# Reading a nanobody interface on CheY, one side chain at a time

Let's begin with a phenylalanine. It sits on a strand of our target, the chemotaxis protein CheY from Pseudomonadota, in a site whose helices carry leucines and a good deal of glutamate. Facing it is a nanobody of 116 residues. Every structure and binding effect here is computed, and none is measured.

Here is the target: MYRLMIVDDSMIIRNRISRTTEEQFSVVCMAKNGKEAIDLCKKYQPDIVTIDLTMPEMDGIETIPKLLEVHPSVQILVVSALNDEATGLEALELGASGFLTKPFTENGLLKALNEIVEFIEEED

And here is the starting nanobody: QLQLVESGGGLVQAGGSMRLSCAASGSTRFHSSGWHRQAPGKQRELVAAIMIGSYVYDDSVKGRFTISRDNTKNTVYLQMNSLKVEDTAVYYCARYWIGFGGKIYWGQGTQVTVSS

In silico complex, binder last:
């Protein structure tokens, strides 16, 4: 099973993502902010991170390059509010793999994660 | 080896339409792709991209340009409508290898010239 870290300041969202993904992914850690995400990413070395952009203390835009610094092969799926198209471009330039708009469906989340898995498996 | 081949550029009058194509040759598959442009005397800028989960556009082209892809042909398109003189630039196809140091693979570029 691919190893997933979930980063969001909302416990409700973290739990929803965890329940949606637990049959296909090993949720190895969850973080409530960017500082915690960096520490846990270094410790657990997840394959995939889902990350919210708007968090207190350290936002997701600031966090993305730091995650790649401590784990260069990590795949990052941004999960963000509908109004963040310009921020989605910035996230891509910083190294994110994808961008999923909130609110998201369970099928939309799983589809995005499975596309990232296909990318990992096709890398030579 | 990866090769990106752009086509479809040229001269067009303001208000016209043009479709750019970018085919990737070789055995690679892409999850993220985009189009950039570089106008004379300016830096290269992102025009449109296809990411996992999202389609994104620069504000200056939103509503006029449409990015699309055909995964069976490993080809990405940029449909450009209502062209303006300020859209004149060299247009570059890009493929994004996100998560491996942010590597971007570039095409050779195709000139788009919009005349008044």
């Amino acid at each position: 099973m691919y190893r997933l870290m979930i980063v969001d300041d909302s416990m409700i969202i973290r739990n929803r993502i965890s329940r949606t993904t637990e049959e296909q992914f090993s949720v190895v850690c969850m973080a409530k902010n960017g500082k915690e995400a960096i520490d846990l990413c270094k410790k657990y070395q997840p394959d995939i991170v889902t990350i919210d952009l708007t968090m207190p203390e350290m936002d997701g835009i600031e966090t993305i390059p730091k995650l790649l610094e401590v784990h260069p092969s990590v795949q990052i799926l941004v999960v963000s509010a509908l109004n963040d198209e310009a921020t989605g471009l910035e996230a891509l330039e910083l190294g994110a793999s994808g961008f999923l708009t909130k609110p998201f469906t369970e099928n939309g989340l799983l589809k995005a994660l499975n596309e990232i898995v296909e990318f990992i498996e096709e890398e030579d | 080896q990866l090769q990106l081949v752009e086509s479809g550029g040229g001269l067009v009058q303001a208000g016209g339409s043009m479709r750019l194509s970018c085919a990737a040759s070789g055995s690679t598959r892409f999850h993220s792709s985009g189009w950039h442009r570089q106008a004379p005397g300016k830096q290269r800028e992102l025009v449109a991209a296809i990411m996992i989960g999202s389609y994104v556009y620069d504000d200056s082209v939103k509503g006029r340009f449409t990015i699309s892809r055909d995964n069976t042909k490993n080809t990405v398109y940029l449909q450009m409508n209502s062209l303006k003189v300020e859209d004149t630039a060299v247009y570059y196809c890009a493929r994004y290898w996100i998560g491996f140091g942010g590597k971007i693979y570039w095409g050779q570029g195709t000139q788009v010239t919009v005349s008044s």

Numbering runs sequentially along each chain, without an antibody scheme, and our phenylalanine is target F99. The binder's CDR2 lies against it, while CDR1 and CDR3 reach the target's last helix. We compare each mutant with the best design so far, the incumbent.

## 1. M51N

The predicted outcome of M51N is a loss of binding to the target. In CDR2, the methionine rests against target L92, G98 and F99; with asparagine, no reliable bound arrangement emerges. A short, polar amide is probably a poor match for this greasy patch. We keep methionine.

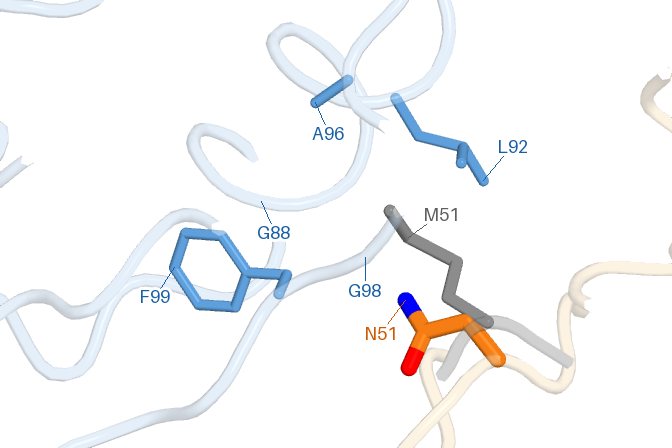
M51N beside target G88, L92, A96, G98 and F99, with the old side chain gray, the new one orange and target residues blue. Throughout, dashed lines are the polar contacts of just the one model drawn; some don't hold up in repeat predictions, and the text doesn't count them.

## 2. I98M

In the modelling, I98M appears to be neutral. This CDR3 side chain trades target S97 for Q75 and F119. Elsewhere, binder S32 loses its hydrogen bond, and binder V56 and W97 lose packing. The gains and losses may simply cancel, and the incumbent stays.

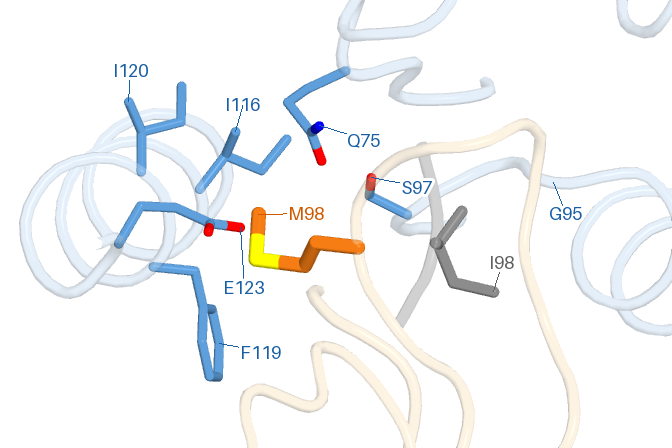
I98M with target Q75, S97 and F119 among the surrounding residues.

## 3. V56K

The V56K mutant's affinity for the target is estimated to be higher than the incumbent's. Valine at this CDR2 position meets only target L89, whereas lysine extends along E85, G88, L89 and F99. New backbone hydrogen bonds also link binder I52 to target S97 and binder Y57 to target E85. Reach plausibly helps, as may a positive charge near glutamate. We carry V56K forward.

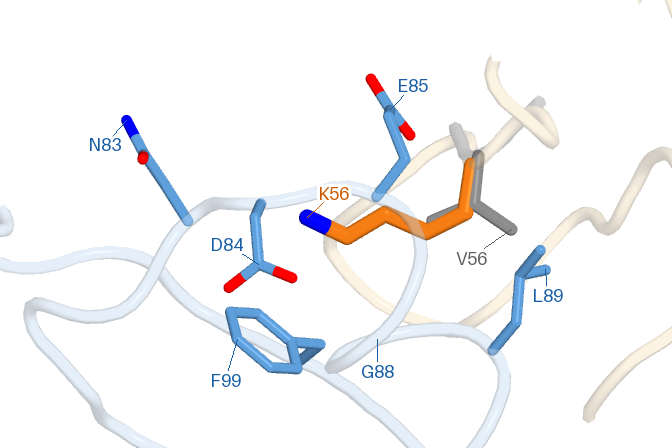
V56K with target E85, G88, L89 and F99.

## 4. S32I

So, S32I versus the incumbent: the mutant is predicted to bind tighter. In CDR1, serine touches target L92 and hydrogen-bonds to the S97 backbone; isoleucine instead leans on S97 and F119. Nearby contacts shift, and binder R29 loses a salt bridge to target E122. Nonpolar packing seems worth more here than the polar bonds given up. We keep S32I.

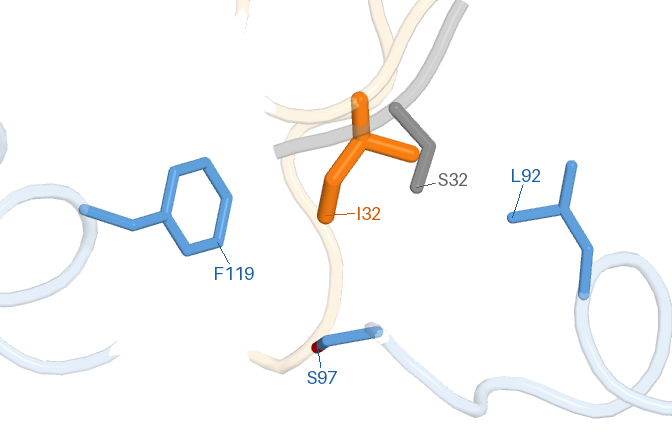
S32I with target L92, S97 and F119.

## 5. Y55Q

The computed outcome of Y55Q is a large loss of binding. This CDR2 tyrosine only grazes target E85, yet the glutamine mutant cannot be placed on the target with confidence. So faint a contact doesn't explain the result. Tyrosine stays.

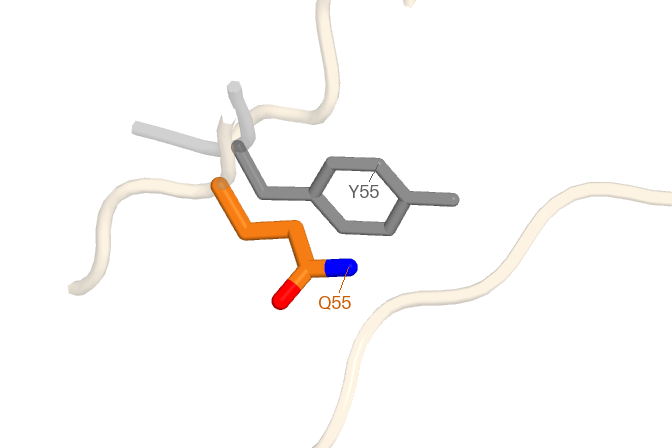
Y55Q, with no target residue near enough to be drawn.

## 6. Y96W

By prediction, Y96W appears to compromise binding severely. The CDR3 tyrosine sits against target L92, and tryptophan leaves us without a trustworthy complex. Both are aromatic, so the position may depend on tyrosine's particular shape or its hydroxyl. The incumbent holds.

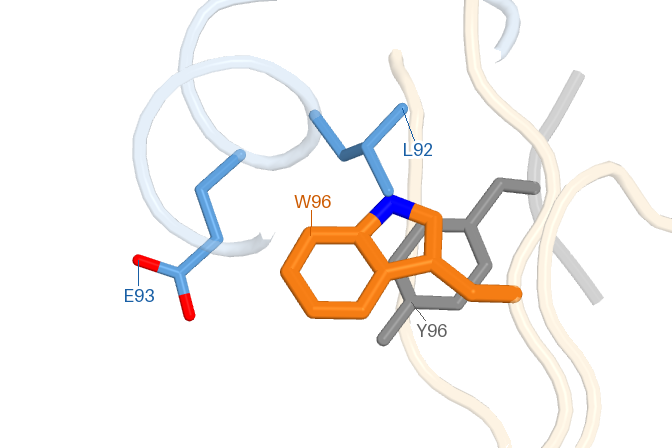
Y96W with target L92 and E93.

## 7. S54W

The S54W mutant's affinity is estimated to be far below the incumbent's. This small CDR2 serine lies right against target F99, and with tryptophan the binding geometry becomes uncertain. You might expect two aromatic side chains to pair well, but there is probably too little room. We retain serine.

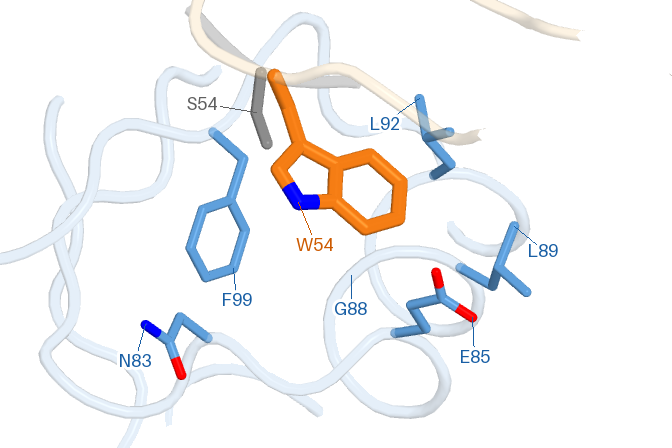
S54W with target N83, E85, G88, L89, L92 and F99.

## 8. G53A

So, G53A versus the incumbent: the mutant is predicted to bind much more weakly. The CDR2 glycine just brushes target F99 and L100, and alanine yields no dependable complex. Next door, binder I52 pairs its backbone with the target's, so glycine may permit a loop shape that supports this pairing. Glycine stays.

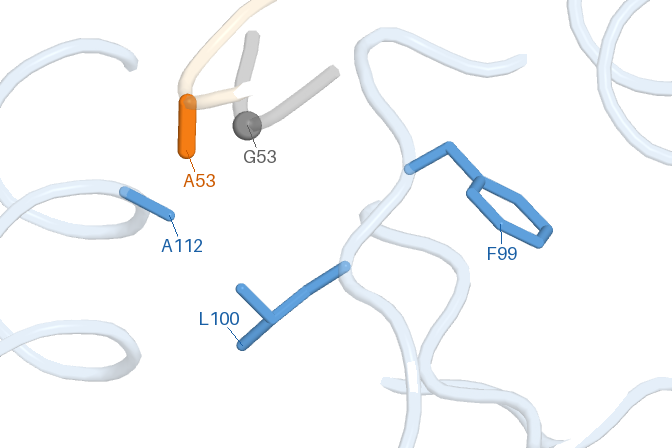
G53A with target F99, L100 and A112.

## 9. A49V

The modelled outcome of A49V is a steep loss of binding. Alanine, in CDR2, makes only glancing contact with target L89 and L92. Valine might seem a way to reach those leucines, but the mutant finds no convincing fit. Its branched side chain may crowd the interface or the nanobody itself, and we keep alanine.

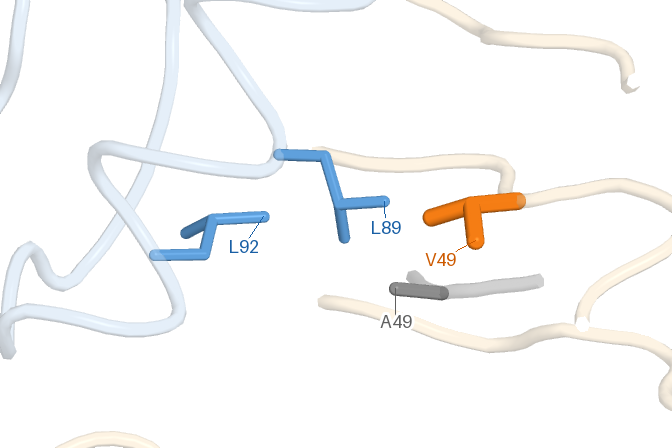
A49V with target L89 and L92.

## 10. G99I

In the calculation, G99I appears to compromise binding badly. The binder's G99, in CDR3, forms a backbone hydrogen bond with the backbone of target S73. With isoleucine, no placement is reliable. A bulky, branched residue probably cannot follow glycine's close approach to that target loop. The change is dropped.

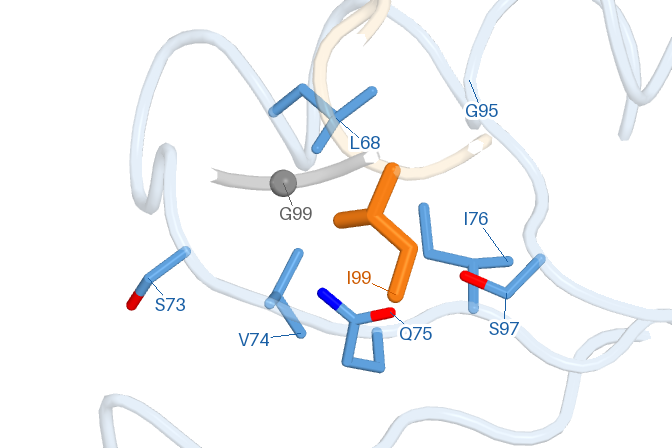
G99I laid onto the earlier design's pose, with target S73, V74 and Q75 among its neighbours.

## 11. I98W

The I98W mutant's predicted affinity is higher than the incumbent's. In the incumbent, this CDR3 isoleucine touches target G95 and A96, and its backbone bonds to Q75. Tryptophan spreads across target L92, G95 and S97 and hydrogen-bonds to the A96 backbone, while binder R29 regains its salt bridge. A broad ring with a hydrogen-bond donor may offer what isoleucine and methionine cannot. We carry I98W forward.

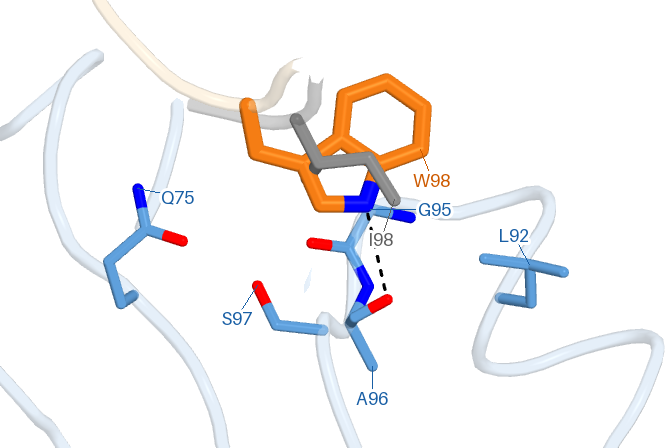
I98W with target Q75, L92, G95, A96 and S97.

## 12. W97L

So, W97L versus the incumbent: the mutant is computed to bind tighter. Leucine meets the same target residues as tryptophan, F119 and E123, so look at its CDR3 neighbours. Binder W98 leaves target S97 but gains E93 and a hydrogen bond to the L92 backbone, and binder F100 now reaches target F119. The smaller residue may let the loop settle better. We keep W97L.

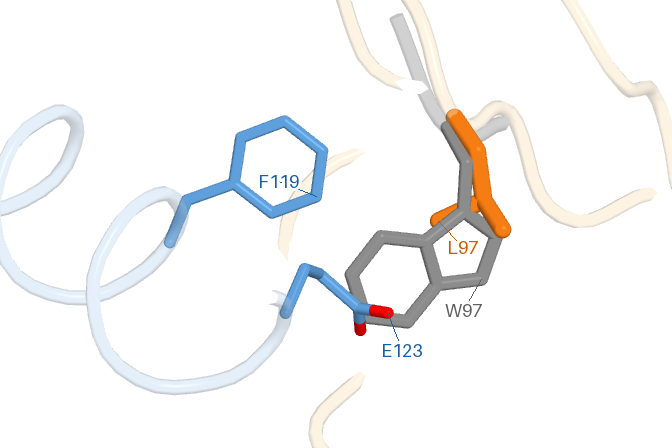
W97L with target F119 and E123.

## 13. W98N

The predicted outcome of W98N is a major loss of binding. Tryptophan covers target E93, G95 and A96 and bonds to the L92 backbone; asparagine gives no credible complex. An amide can donate a hydrogen bond too, which suggests that nonpolar surface matters, something isoleucine and methionine also supply. Tryptophan remains.

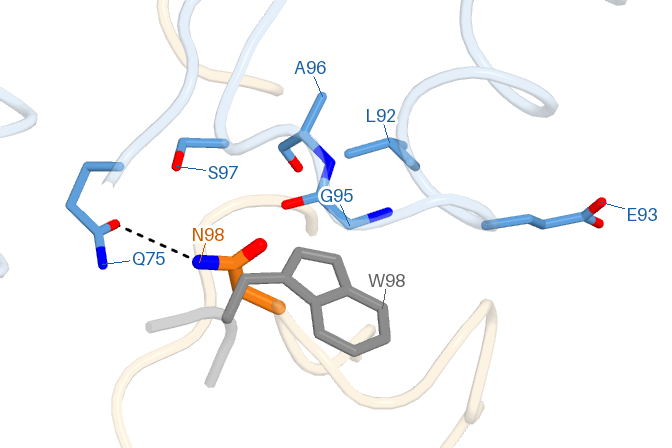
W98N with target Q75, L92, E93, G95, A96 and S97.

## 14. Y96A

As modelled, Y96A appears to weaken binding greatly. The ring that rests on target L92 is gone, and the bound arrangement becomes uncertain. With both a larger and a smaller replacement faring badly, we can infer that this CDR3 position needs a fairly exact fit. We keep tyrosine.

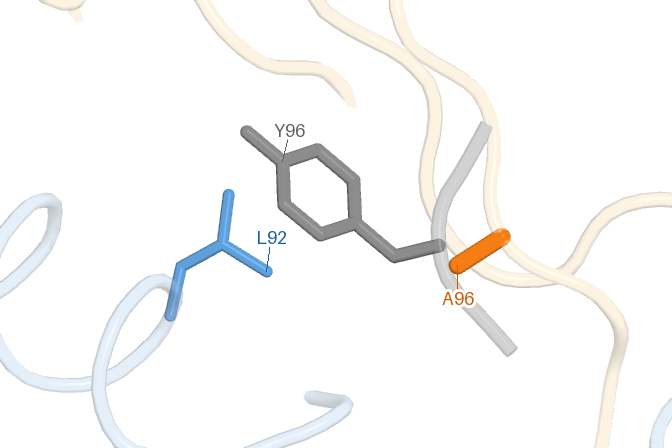
Y96A laid onto the earlier design's pose, with target L92.

## 15. F100R

The F100R mutant's affinity is estimated to be close to the incumbent's. The CDR3 phenylalanine lies against target F119, I120 and E123. Arginine keeps the F119 contact, hydrogen-bonds to the F119 and E122 backbones and forms a salt bridge with D124. Binder R95 also switches its salt bridge from target E123 to D124. Polar gains seem to balance lost packing, and the incumbent stays.

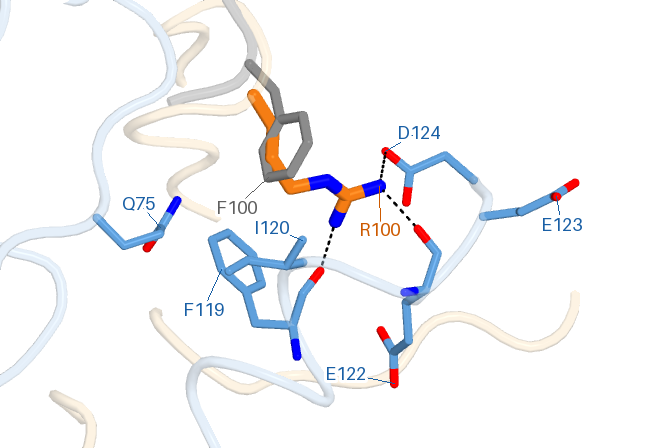
F100R with target F119, I120, E122, E123 and D124.

## 16. Y55A

So, Y55A versus the incumbent: they are expected to bind about the same. Alanine skims target E85 just as tyrosine does, while binder S54 swaps packing against target F99 for a hydrogen bond to its backbone. The ring looks dispensable here, so its removal alone is unlikely to explain Y55Q. We don't adopt the change.

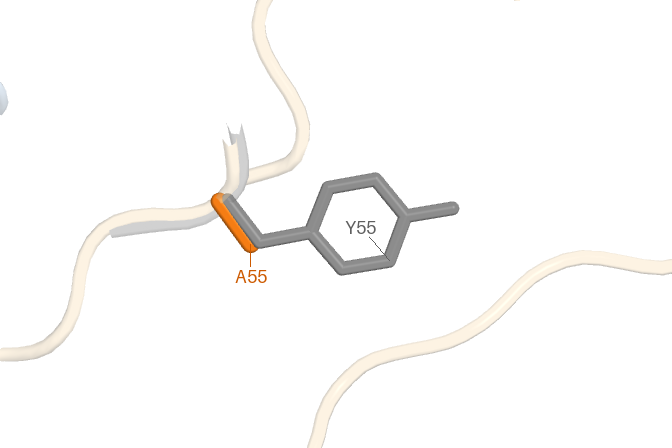
Y55A, with no target residue within drawing distance.

## 17. K56R

The computed outcome of K56R is no real change in binding. Arginine preserves lysine's packing against target L89 and F99, gives up G88, and adds hydrogen bonds to T101 and the N83 backbone. Those bonds bring no clear benefit, so the advantage over valine may lie in the length and charge both residues share. Lysine stays.

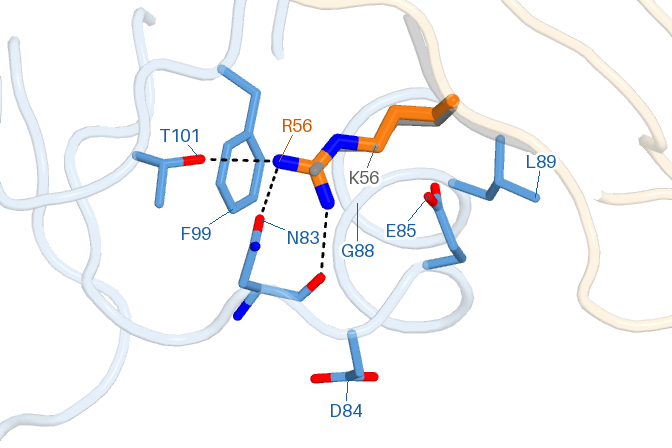
K56R with target N83, G88, L89, F99 and T101.

## 18. G53L

In the prediction, G53L appears to compromise binding. Where glycine hardly meets target F99, leucine reaches K111 and A112, but binder H31 loses its hydrogen bond and packing with target E115. Alanine's setback on an earlier incumbent is larger, so bulk alone is no explanation. Perhaps both disturb CDR2, and leucine's new contacts partly compensate. We retain glycine.

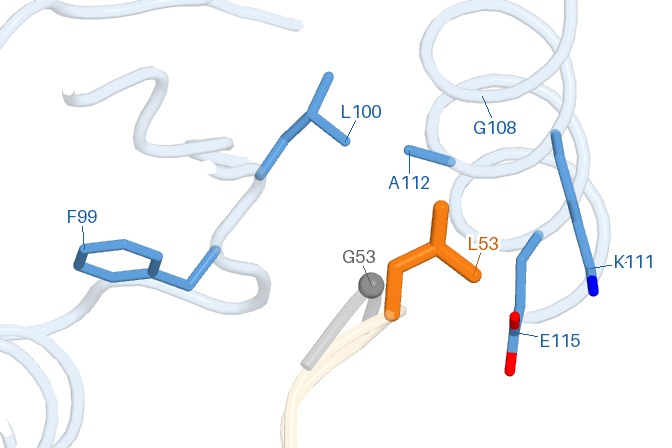
G53L with target F99, K111, A112 and E115.

## 19. Y55V

The Y55V mutant's affinity is estimated to be near the incumbent's. Valine keeps the marginal contact with target E85, and binder S54 gains a hydrogen bond to the target's F99 backbone. Alanine and valine are thus both tolerated. Glutamine, tried on an earlier incumbent, remains an exception the contacts can't account for. Tyrosine stays.

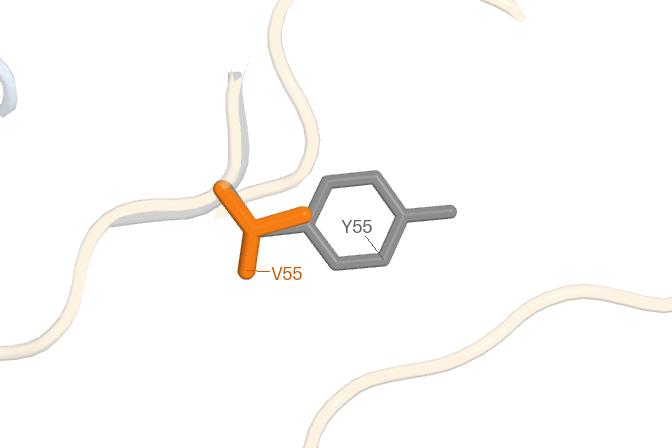
Y55V, with no target residue close enough to appear.

## What this target asks of a binder

The best design overall carries S32I, V56K, W97L and I98W. It is predicted to bind far better than the start, with a confidently modelled interface.

Here is its sequence: QLQLVESGGGLVQAGGSMRLSCAASGSTRFHISGWHRQAPGKQRELVAAIMIGSYKYDDSVKGRFTISRDNTKNTVYLQMNSLKVEDTAVYYCARYLWGFGGKIYWGQGTQVTVSS

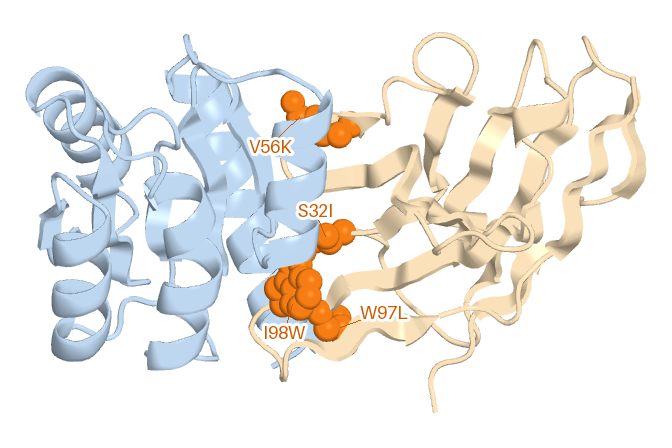
The whole final complex, with the target pale blue, the binder pale orange and the side chains that differ from the start as orange spheres.

So we return to target F99. The predictions favor a CDR2 that lies closely along it, with binder I52 bonded backbone to backbone with target S97 and F99. Around that pairing, they favor nonpolar methionine at binder position 51, small residues at 49 and 54, glycine at 53, and a long, positive side chain at 56.

For the surface around target L92, they favor tyrosine at binder position 96 and tryptophan at 98, followed by glycine at 99. Against target F119, they favor aliphatic side chains, isoleucine at binder position 32 and leucine at 97, while 100 accepts phenylalanine or arginine. Binder R29, K62, R69 and R95 form salt bridges with the target's glutamates, though no mutant tests them directly.

The predictions argue against replacing those glycines, enlarging the small CDR2 residues, resizing binder Y96, or putting asparagine at 51 or 98 or glutamine at 55. Above all, they favor well-fitted packing on loops that keep their shape, since extra hydrogen bonds alone need not improve modelled binding.